A valine on an exposed loop sits at the centre of the site we are looking at, flanked by a glutamate and a threonine. It belongs to our target, a DUF1918 domain-containing protein from Streptomyces, and our binder is an antibody Fv.

Here is the target: MGGGAMKDGKPWVGDAVRDEVTGRKAIVTDVQHGSRYILRPHAGGGPTWVAEDPERLTVVPREQE

And here is the starting design: VH: QITLKESGPTLVKPTQTLTLTCSFSGFSLTNPDYGVGWIRQPPGKALEWLALIFWKDVTAHTTSLKTRLTISKDTSKNQVVLTMTNMDPVDTATYYCARRNTSGDDGYLYLDIWGQGTTVTVSS VL: ELVLTQPPSVSAAPGQKVTISCSGSSSNIGYNGVSWYQQLPGTAPKLLIYDNNKRASGIPDRFSGSKSGTSATLGITGLQTGDEADYYCGTWDVSLDGLVFGGGTELTVL

Predicted complex (target, then binder):
């Protein structure tokens, strides 16, 4: 488990996560209203997307590359 | 050997609720790589994705039908249940369940094993 | 309207080759892996290709896949009458937050 999870076990800005719906790795870039997670592709480039349920996201170890 | 099989009524009247069960074997939803999805195909028409469910009870639904669809699972029985409310003749289709899988760290999802399908006719 | 566009039909003689295109956008094919499904008459779909170009278990190497930009292509060589089927591309679309399929392509082997 990468060291990104905070106080309530939910993802935090800067965390690397897996979107469990798609299996895609992502970085959390913003958290709106405590429940709306803005995600960018882990490798950079491409569209961003929104996860509206923290249970959809699993915090994963950050990879250096 | 991995199998999935759809079961439920084959004839439903308009406005009724359809409940379909996907019974599967050879894998478990305790594995985070796997999920189960539902896809339908009206006679002579293309495939249409309906919903997915995963190991954490996380679900996804096609937006156009989201208010009519519920997907749930019983991991101990290896079953996934789709419920679709307010059925209409346009919902006549063959309904398939399929295993969702992903590959590598990139997480590209695909449906690797499909059930044989069950045909549901909505008619008065 | 379809998010992924495929030709409605293609045909070729036995032993020849055919390609089937799937045109999408940056929110789907341009960023996510493409899968291809074969549906023989009266049967359930079967996975042929995942991750753009990887063959599913048991699929012969005369089936191939590729992607360039926002388009994907299924290639079939050495056509056999048993290849007559509908072929669907599929991928995830991040804008719709959903799995999308093309409209399907009917392959006729004449």
């Amino acid at each position: 488990m990468g060291g990104g999870a905070m106080k309530d076990g939910k993802p935090w800005v800067g965390d690397a996560v897996r979107d469990e719906v798609t299996g895609r790795k992502a970085i959390v870039t913003d958290v709106q209203h405590g429940s709306r997670y803005i995600l960018r592709p882990h490798a950079g480039g491409g569209p961003t997307w929104v996860a509206e349920d923290p249970e959809r996201l699993t915090v994963v170890p950050r990879e250096q590359e | 050997q991995i199998t999935l099989k759809e079961s439920g009524p084959t004839l439903v009247k308009p406005t009724q609720t359809l409940t379909l069960t996907c019974s599967f074997s050879g894998f478990s939803l305790t594995n985070p790589d796997y999920g189960v999805g539902w896809i339908r195909q009206p006679p002579g028409k293309a495939l249409e994705w309906l919903a997915l469910i995963f190991w954490k009870d996380v679900t996804a639904h096609t937006t156009s039908l989201k208010t009519r669809l519920t997907i749930s699972k019983d991991t101990s029985k290896n079953q996934v249940v789709l419920t679709m409310t307010n059925m209409d003749p346009v919902d006549t289709a063959t309904y398939y369940c399929a295993r969702r899988n992903t590959s590598g760290d990139d997480g590209y999802l695909y449906l690797d094993i499909w059930g044989q399908g069950t045909t549901v006719t909505v008619s008065s | 309207e379809l998010v992924l566009t495929q030709p409605p039909s293609v045909s070729a003689a036995p032993g020849q080759k055919v390609t089937i295109s799937c045109s999408g956008s940056s929110s789907n094919i341009g960023y996510n892996g493409v899968s291809w499904y074969q549906q023989l008459p009266g049967t359930a779909p079967k996975l042929l290709i995942y991750d753009n170009n990887k063959r599913a278990s048991g699929i012969p190497d005369r089936f191939s896949g590729s992607k360039s930009g926002t388009s994907a292509t299924l290639g079939i060589t050495g056509l056999q009458t048993g290849d007559e089927a509908d072929y669907y591309c599929g991928t995830w679309d991040v804008s719709l937050d959903g799995l999308v399929f093309g409209g399907g392509t009917e392959l006729t082997v004449l």

The structures, and the effect of every mutation, come from computer prediction rather than measurement. Antibody residues carry HC or LC, for heavy or light chain, and are numbered sequentially along each chain.

Our valine, target V21, lies against HC F54, HC A60 and LC W92. We compare each variant with the reference, the best design so far, and carry a mutation forward only when it improves on that.

## Variant 1: LC Y31→A

LC Y31→A, in CDR-L1, is predicted to strengthen binding and becomes the reference. Tyrosine rests against target R24, P41, G46 and P47. Alanine keeps only the P47 contact and the hydrogen bond from its own backbone to R24, while LC V94 now reaches target W49. Removing the ring may let the light chain settle better.

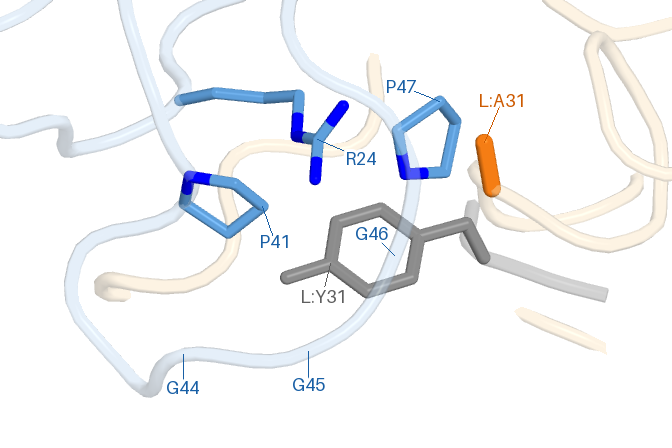
LC Y31→A, with the old side chain gray, the new one orange, and target residues including R24, P41 and P47 blue. In every panel, a dashed line is a polar contact in that particular model; some don't hold up in repeat predictions, and the text doesn't count them.

## Variant 2: HC R100→Q

In CDR-H3, HC R100→Q is expected to hurt. Arginine hydrogen-bonds to the backbone of target E20 and V21, whereas the shorter glutamine only grazes V21. HC K56 and HC L109 also lose their contacts with this loop.

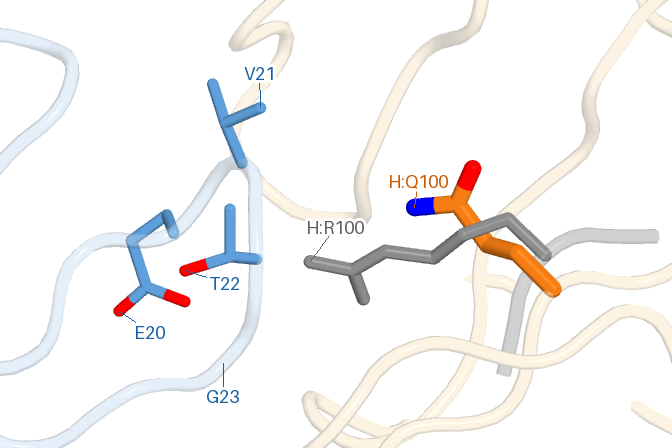
HC R100→Q beside target E20 through G23.

## Variant 3: HC R100→Y

HC R100→Y brings a large predicted loss. Arginine's backbone bonds vanish, tyrosine finds no lasting contact, and HC L109 leaves target T22. New bonds to target R18 form elsewhere, but apparently cannot compensate.

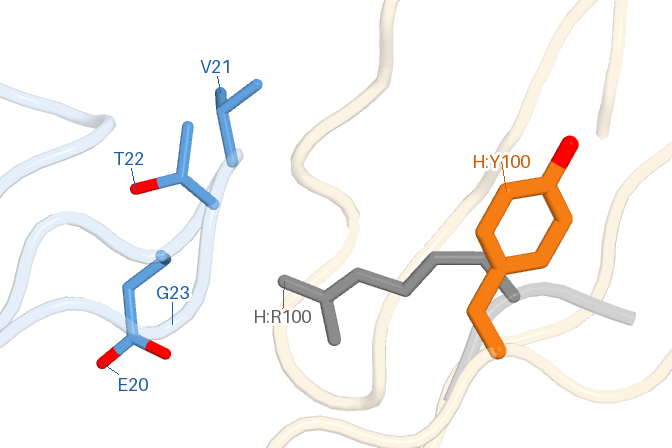
HC R100→Y with target E20, V21, T22 and G23.

## Variant 4: HC T102→E

With HC T102→E, the model makes binding less likely. This CDR-H3 threonine only skims target T22 and G23, while glutamate leans on G23 and forms a salt bridge with target R18. Those contacts look favorable and do not explain the loss.

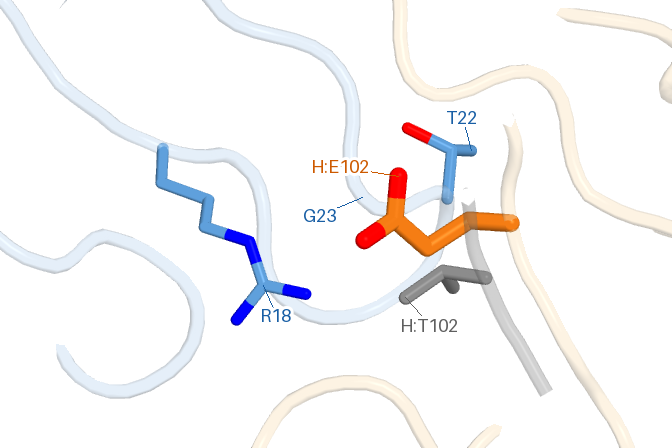
HC T102→E near target R18, T22 and G23.

## Variant 5: HC D105→N

Further along CDR-H3, HC D105→N leaves predicted binding about the same. Aspartate sits near the like charge of target E65, and neutral asparagine just brushes target K25. Any repulsion relieved is probably minor.

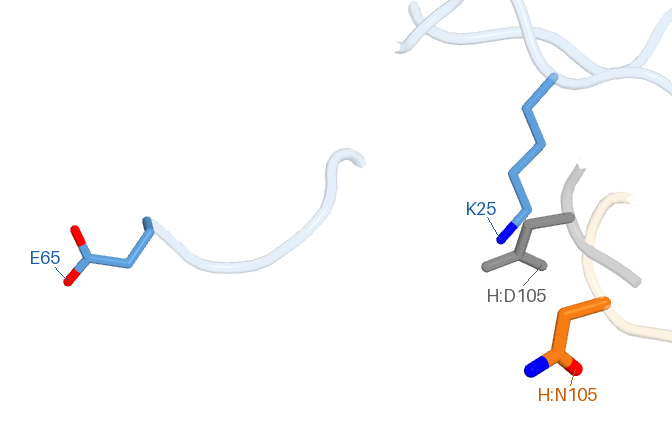
HC D105→N with target K25 and E65.

## Variant 6: HC P32→E

HC P32→E, in CDR-H1, is expected to make little difference. Proline hardly meets target R18 and E20, and glutamate forms a salt bridge with R18. Exposed charge pairs often repay little more than the cost of shedding water, which may apply here.

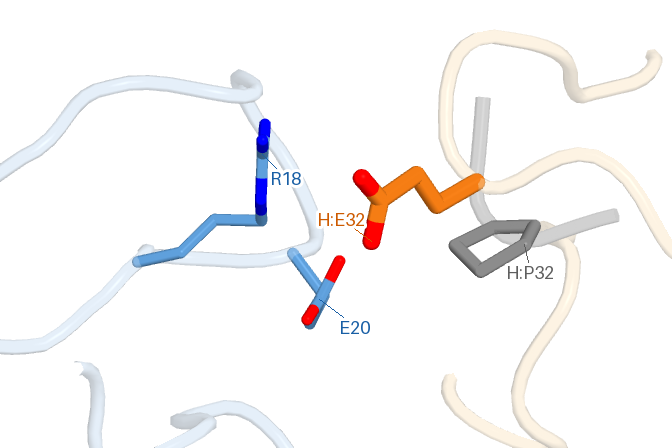
HC P32→E beside target R18 and E20.

## Variant 7: HC V58→T

In CDR-H2, the prediction for HC V58→T is essentially unchanged. Valine lies against target E55 and R56, and the similarly sized threonine against D53 and E55. It looks like an even trade.

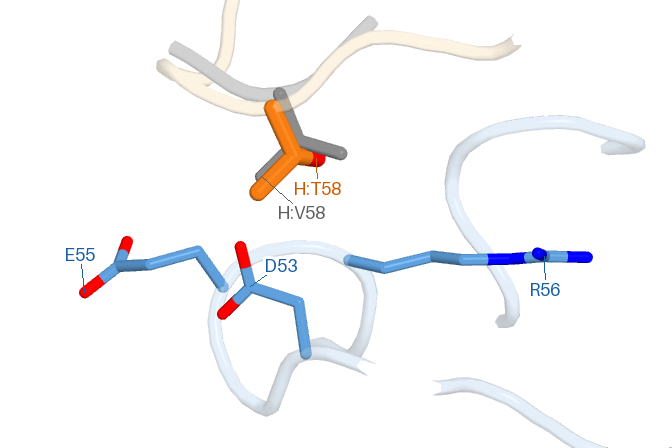
HC V58→T near target D53, E55 and R56.

## Variant 8: HC L109→Q

HC L109→Q, in CDR-H3, is a predicted gain and gives us a new reference. Glutamine keeps leucine's contact with target T22 and adds a hydrogen bond to the backbone of target V21. That bond plausibly outweighs HC V58 losing touch with target E55.

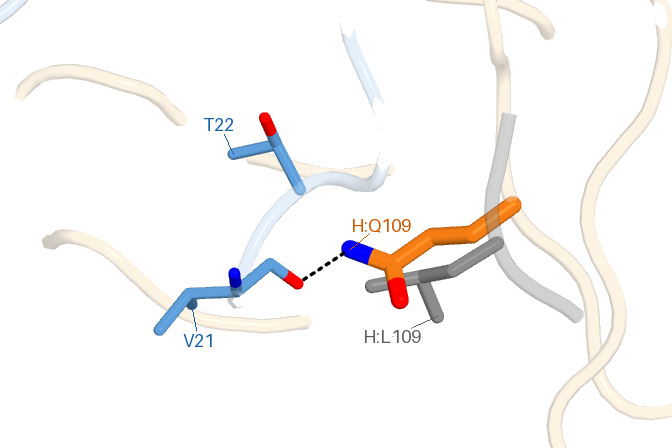
HC L109→Q with target V21 and T22.

## Variant 9: HC R100→S

HC R100→S is predicted to weaken binding. The bond to the target E20 backbone disappears, and serine, presumably too short, makes no stable contact. HC Q109 also stops resting on target T22.

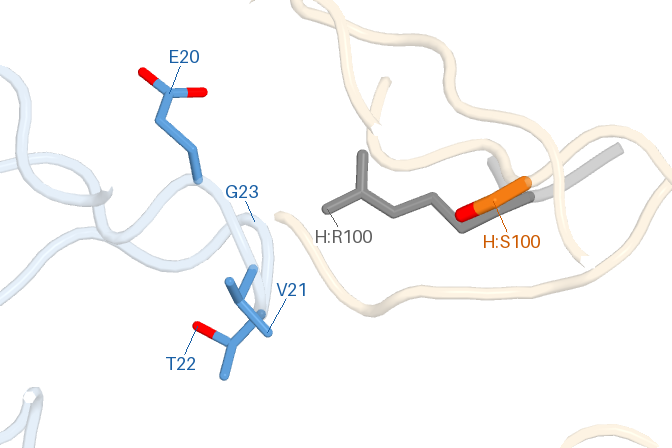
HC R100→S beside target E20 through G23.

## Variant 10: LC V94→I

In CDR-L3, LC V94→I is expected to help, and it joins the reference. Both side chains sit against target W49, so there is no new partner. Isoleucine's extra carbon may simply cover the indole ring better.

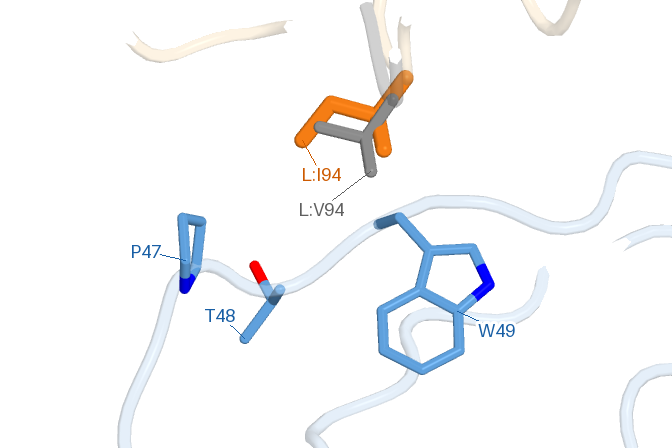
LC V94→I near target P47, T48 and W49.

## Variant 11: LC S26→R

LC S26→R is about as likely to bind as the reference, by the model. Serine and arginine alike scarcely reach target P47, suggesting that this part of CDR-L1 is peripheral.

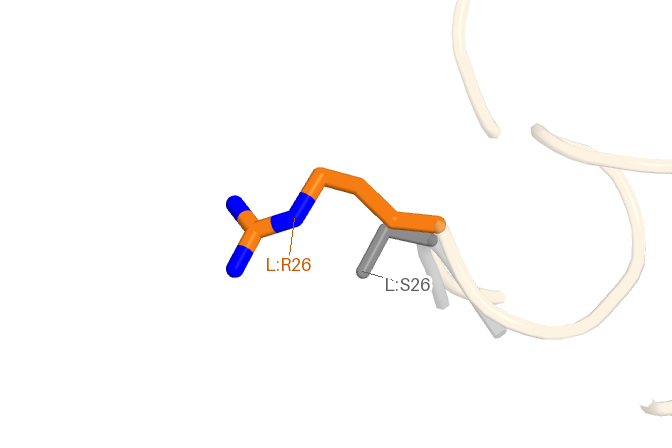
LC S26→R, with no target residue close enough to draw.

## Variant 12: HC W55→R

Predicted binding holds steady with HC W55→R, in CDR-H2. Both residues lie against target E20, and a salt bridge replaces tryptophan's hydrogen bond. HC V58 takes over an E20 contact from HC K56, and CDR-H1 gains bonds to target R18, with no evident net benefit.

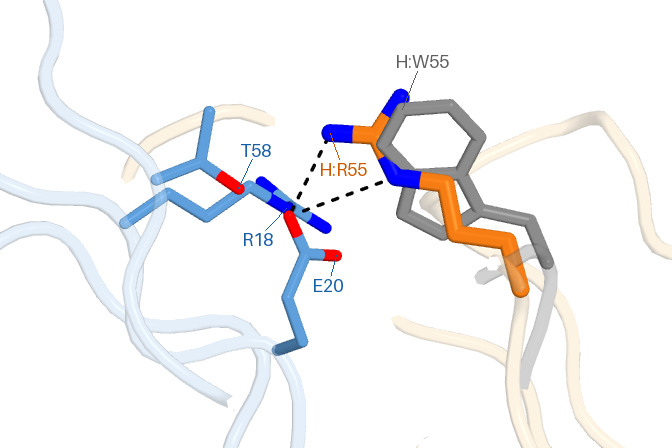
HC W55→R with target R18, E20 and T58.

## Variant 13: LC G30→V

LC G30→V, in CDR-L1, comes out neutral in the prediction. Valine rests on target P47, which glycine only grazes, but the added surface may be too small to matter.

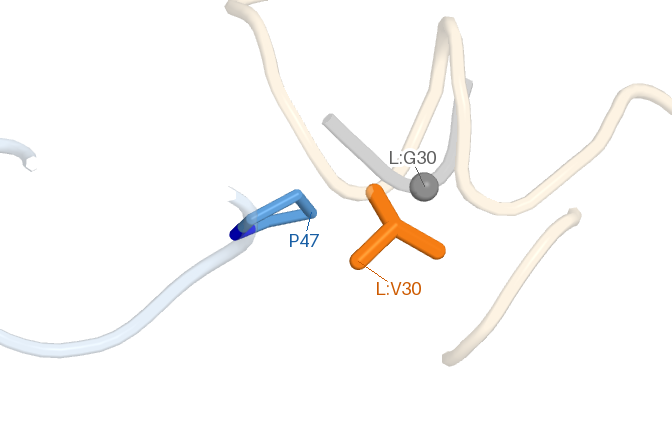
LC G30→V beside target P47.

## Variant 14: HC Q109→H

HC Q109→H is expected to hurt badly. Histidine keeps glutamine's contacts with target V21 and T22, and even adds a bond to the T22 backbone. However, HC R100 loses its bond to target E20, as does LC N32 to target R24. The rigid ring may fit at the expense of the surrounding interface.

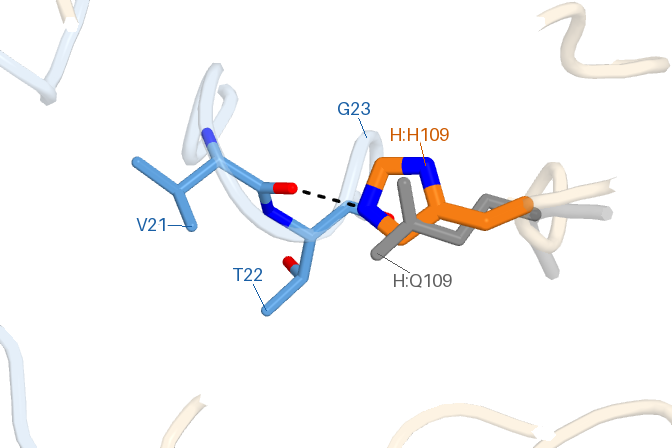
HC Q109→H near target V21, T22 and G23.

## Variant 15: HC V58→E

For HC V58→E we get a predicted loss. Glutamate keeps valine's contact with target R56 and also touches E55, but brings its charge close to target D53. Repulsion is a likely cause, since neutral threonine is tolerated here.

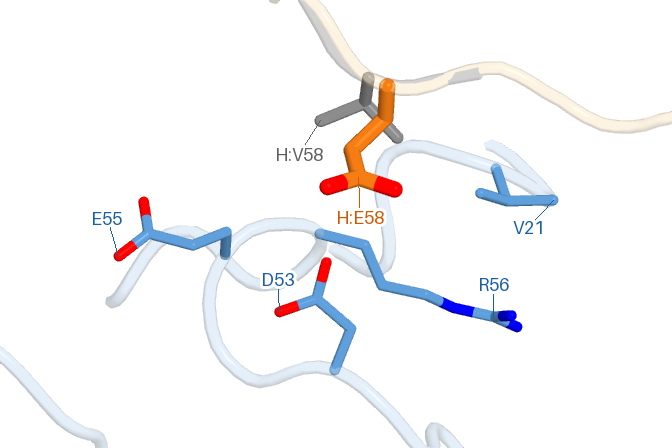
HC V58→E with target V21, D53, E55 and R56.

## Variant 16: HC Q109→A

By the model, HC Q109→A is less likely to bind. Alanine gives up the bond to the target V21 backbone and hardly reaches T22. HC R100 picks up a bond to that backbone, seemingly an incomplete substitute.

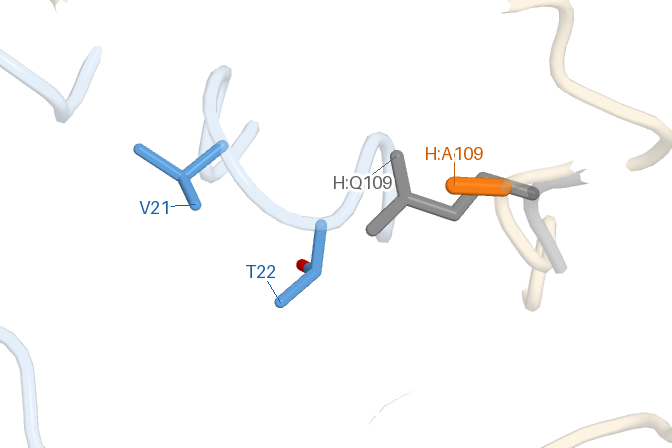
HC Q109→A beside target V21 and T22.

## Variant 17: HC R100→Y

On the current reference, HC R100→Y is predicted to weaken binding sharply. Tyrosine bonds to the target backbone at V21 instead of E20, while HC Q109 loses its hold on both V21 and T22. On either reference, the bulky ring seems to dislodge HC position 109.

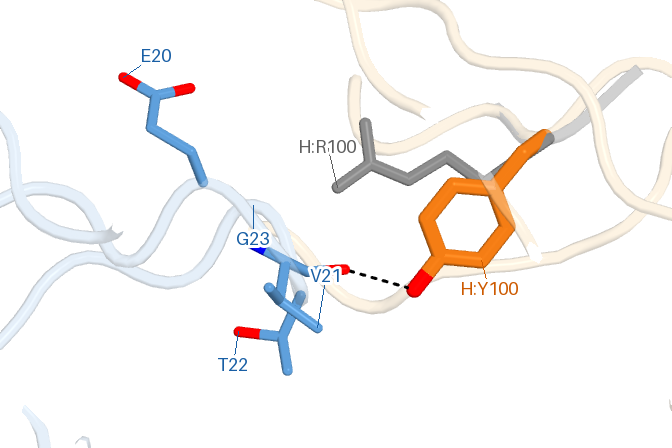
HC R100→Y near target E20 through G23.

## Variant 18: HC Q109→D

HC Q109→D makes binding far less likely in the model. Aspartate loses glutamine's bond to target V21 and only skims T22. Alanine loses the same contacts at less cost, which suggests an extra penalty for negative charge near the loop's backbone carbonyls.

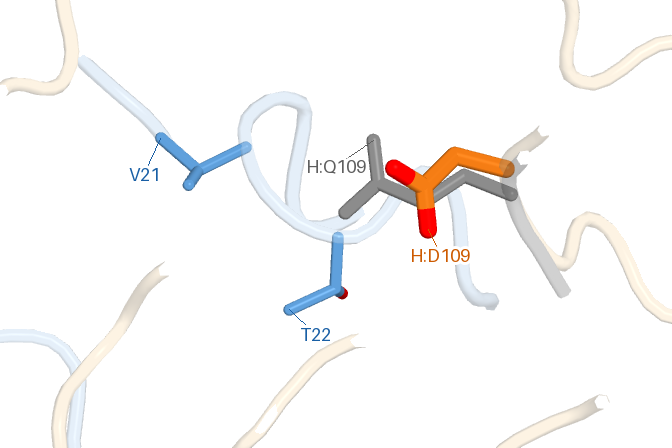
HC Q109→D with target V21 and T22.

## What this target wants

The best design overall is variant 10, which combines LC Y31→A, HC L109→Q and LC V94→I. It is predicted to bind far better than the start, with a confidently modelled interface.

Here is its sequence: VH: QITLKESGPTLVKPTQTLTLTCSFSGFSLTNPDYGVGWIRQPPGKALEWLALIFWKDVTAHTTSLKTRLTISKDTSKNQVVLTMTNMDPVDTATYYCARRNTSGDDGYQYLDIWGQGTTVTVSS VL: ELVLTQPPSVSAAPGQKVTISCSGSSSNIGANGVSWYQQLPGTAPKLLIYDNNKRASGIPDRFSGSKSGTSATLGITGLQTGDEADYYCGTWDISLDGLVFGGGTELTVL

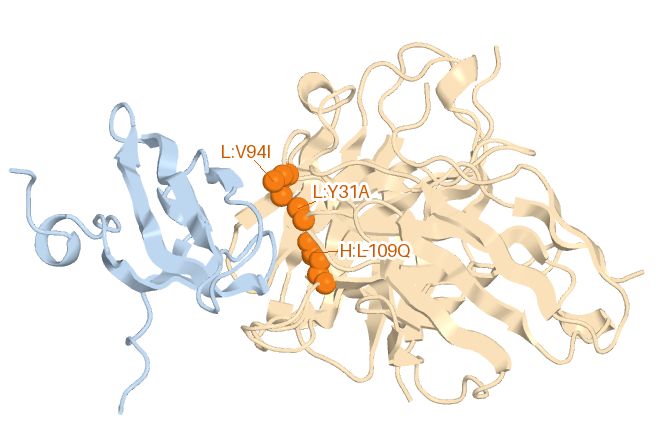
The final complex, with the target pale blue, the binder pale orange, and side chains that differ from the start as orange spheres.

Above all, the predictions favor long, flexible hydrogen-bond donors facing the backbone of the target's central loop: HC R100 for E20 and HC Q109 for V21. Every replacement tried for these two fares worse, especially a ring at either position or aspartate at HC 109.

Around them, aromatic HC F54 and LC W92 cover target V21, HC Y108 and LC N32 hold target R24, and HC D105 and LC D97 pair with target R18 and R56, respectively. Of these, only HC D105 is varied, with little effect, so their roles rest on the modelled structure. Facing target E20, HC 55 accepts tryptophan or arginine.

In the light chain, the predictions prefer a small residue at LC 31, whose backbone bonds to target R24, and the larger hydrophobic isoleucine at LC 94, against target W49. They disfavor glutamate at HC 58, near target D53, and at HC 102. And they offer little reason to chase extra salt bridges to target R18, which pay off from neither HC 32 nor HC 102.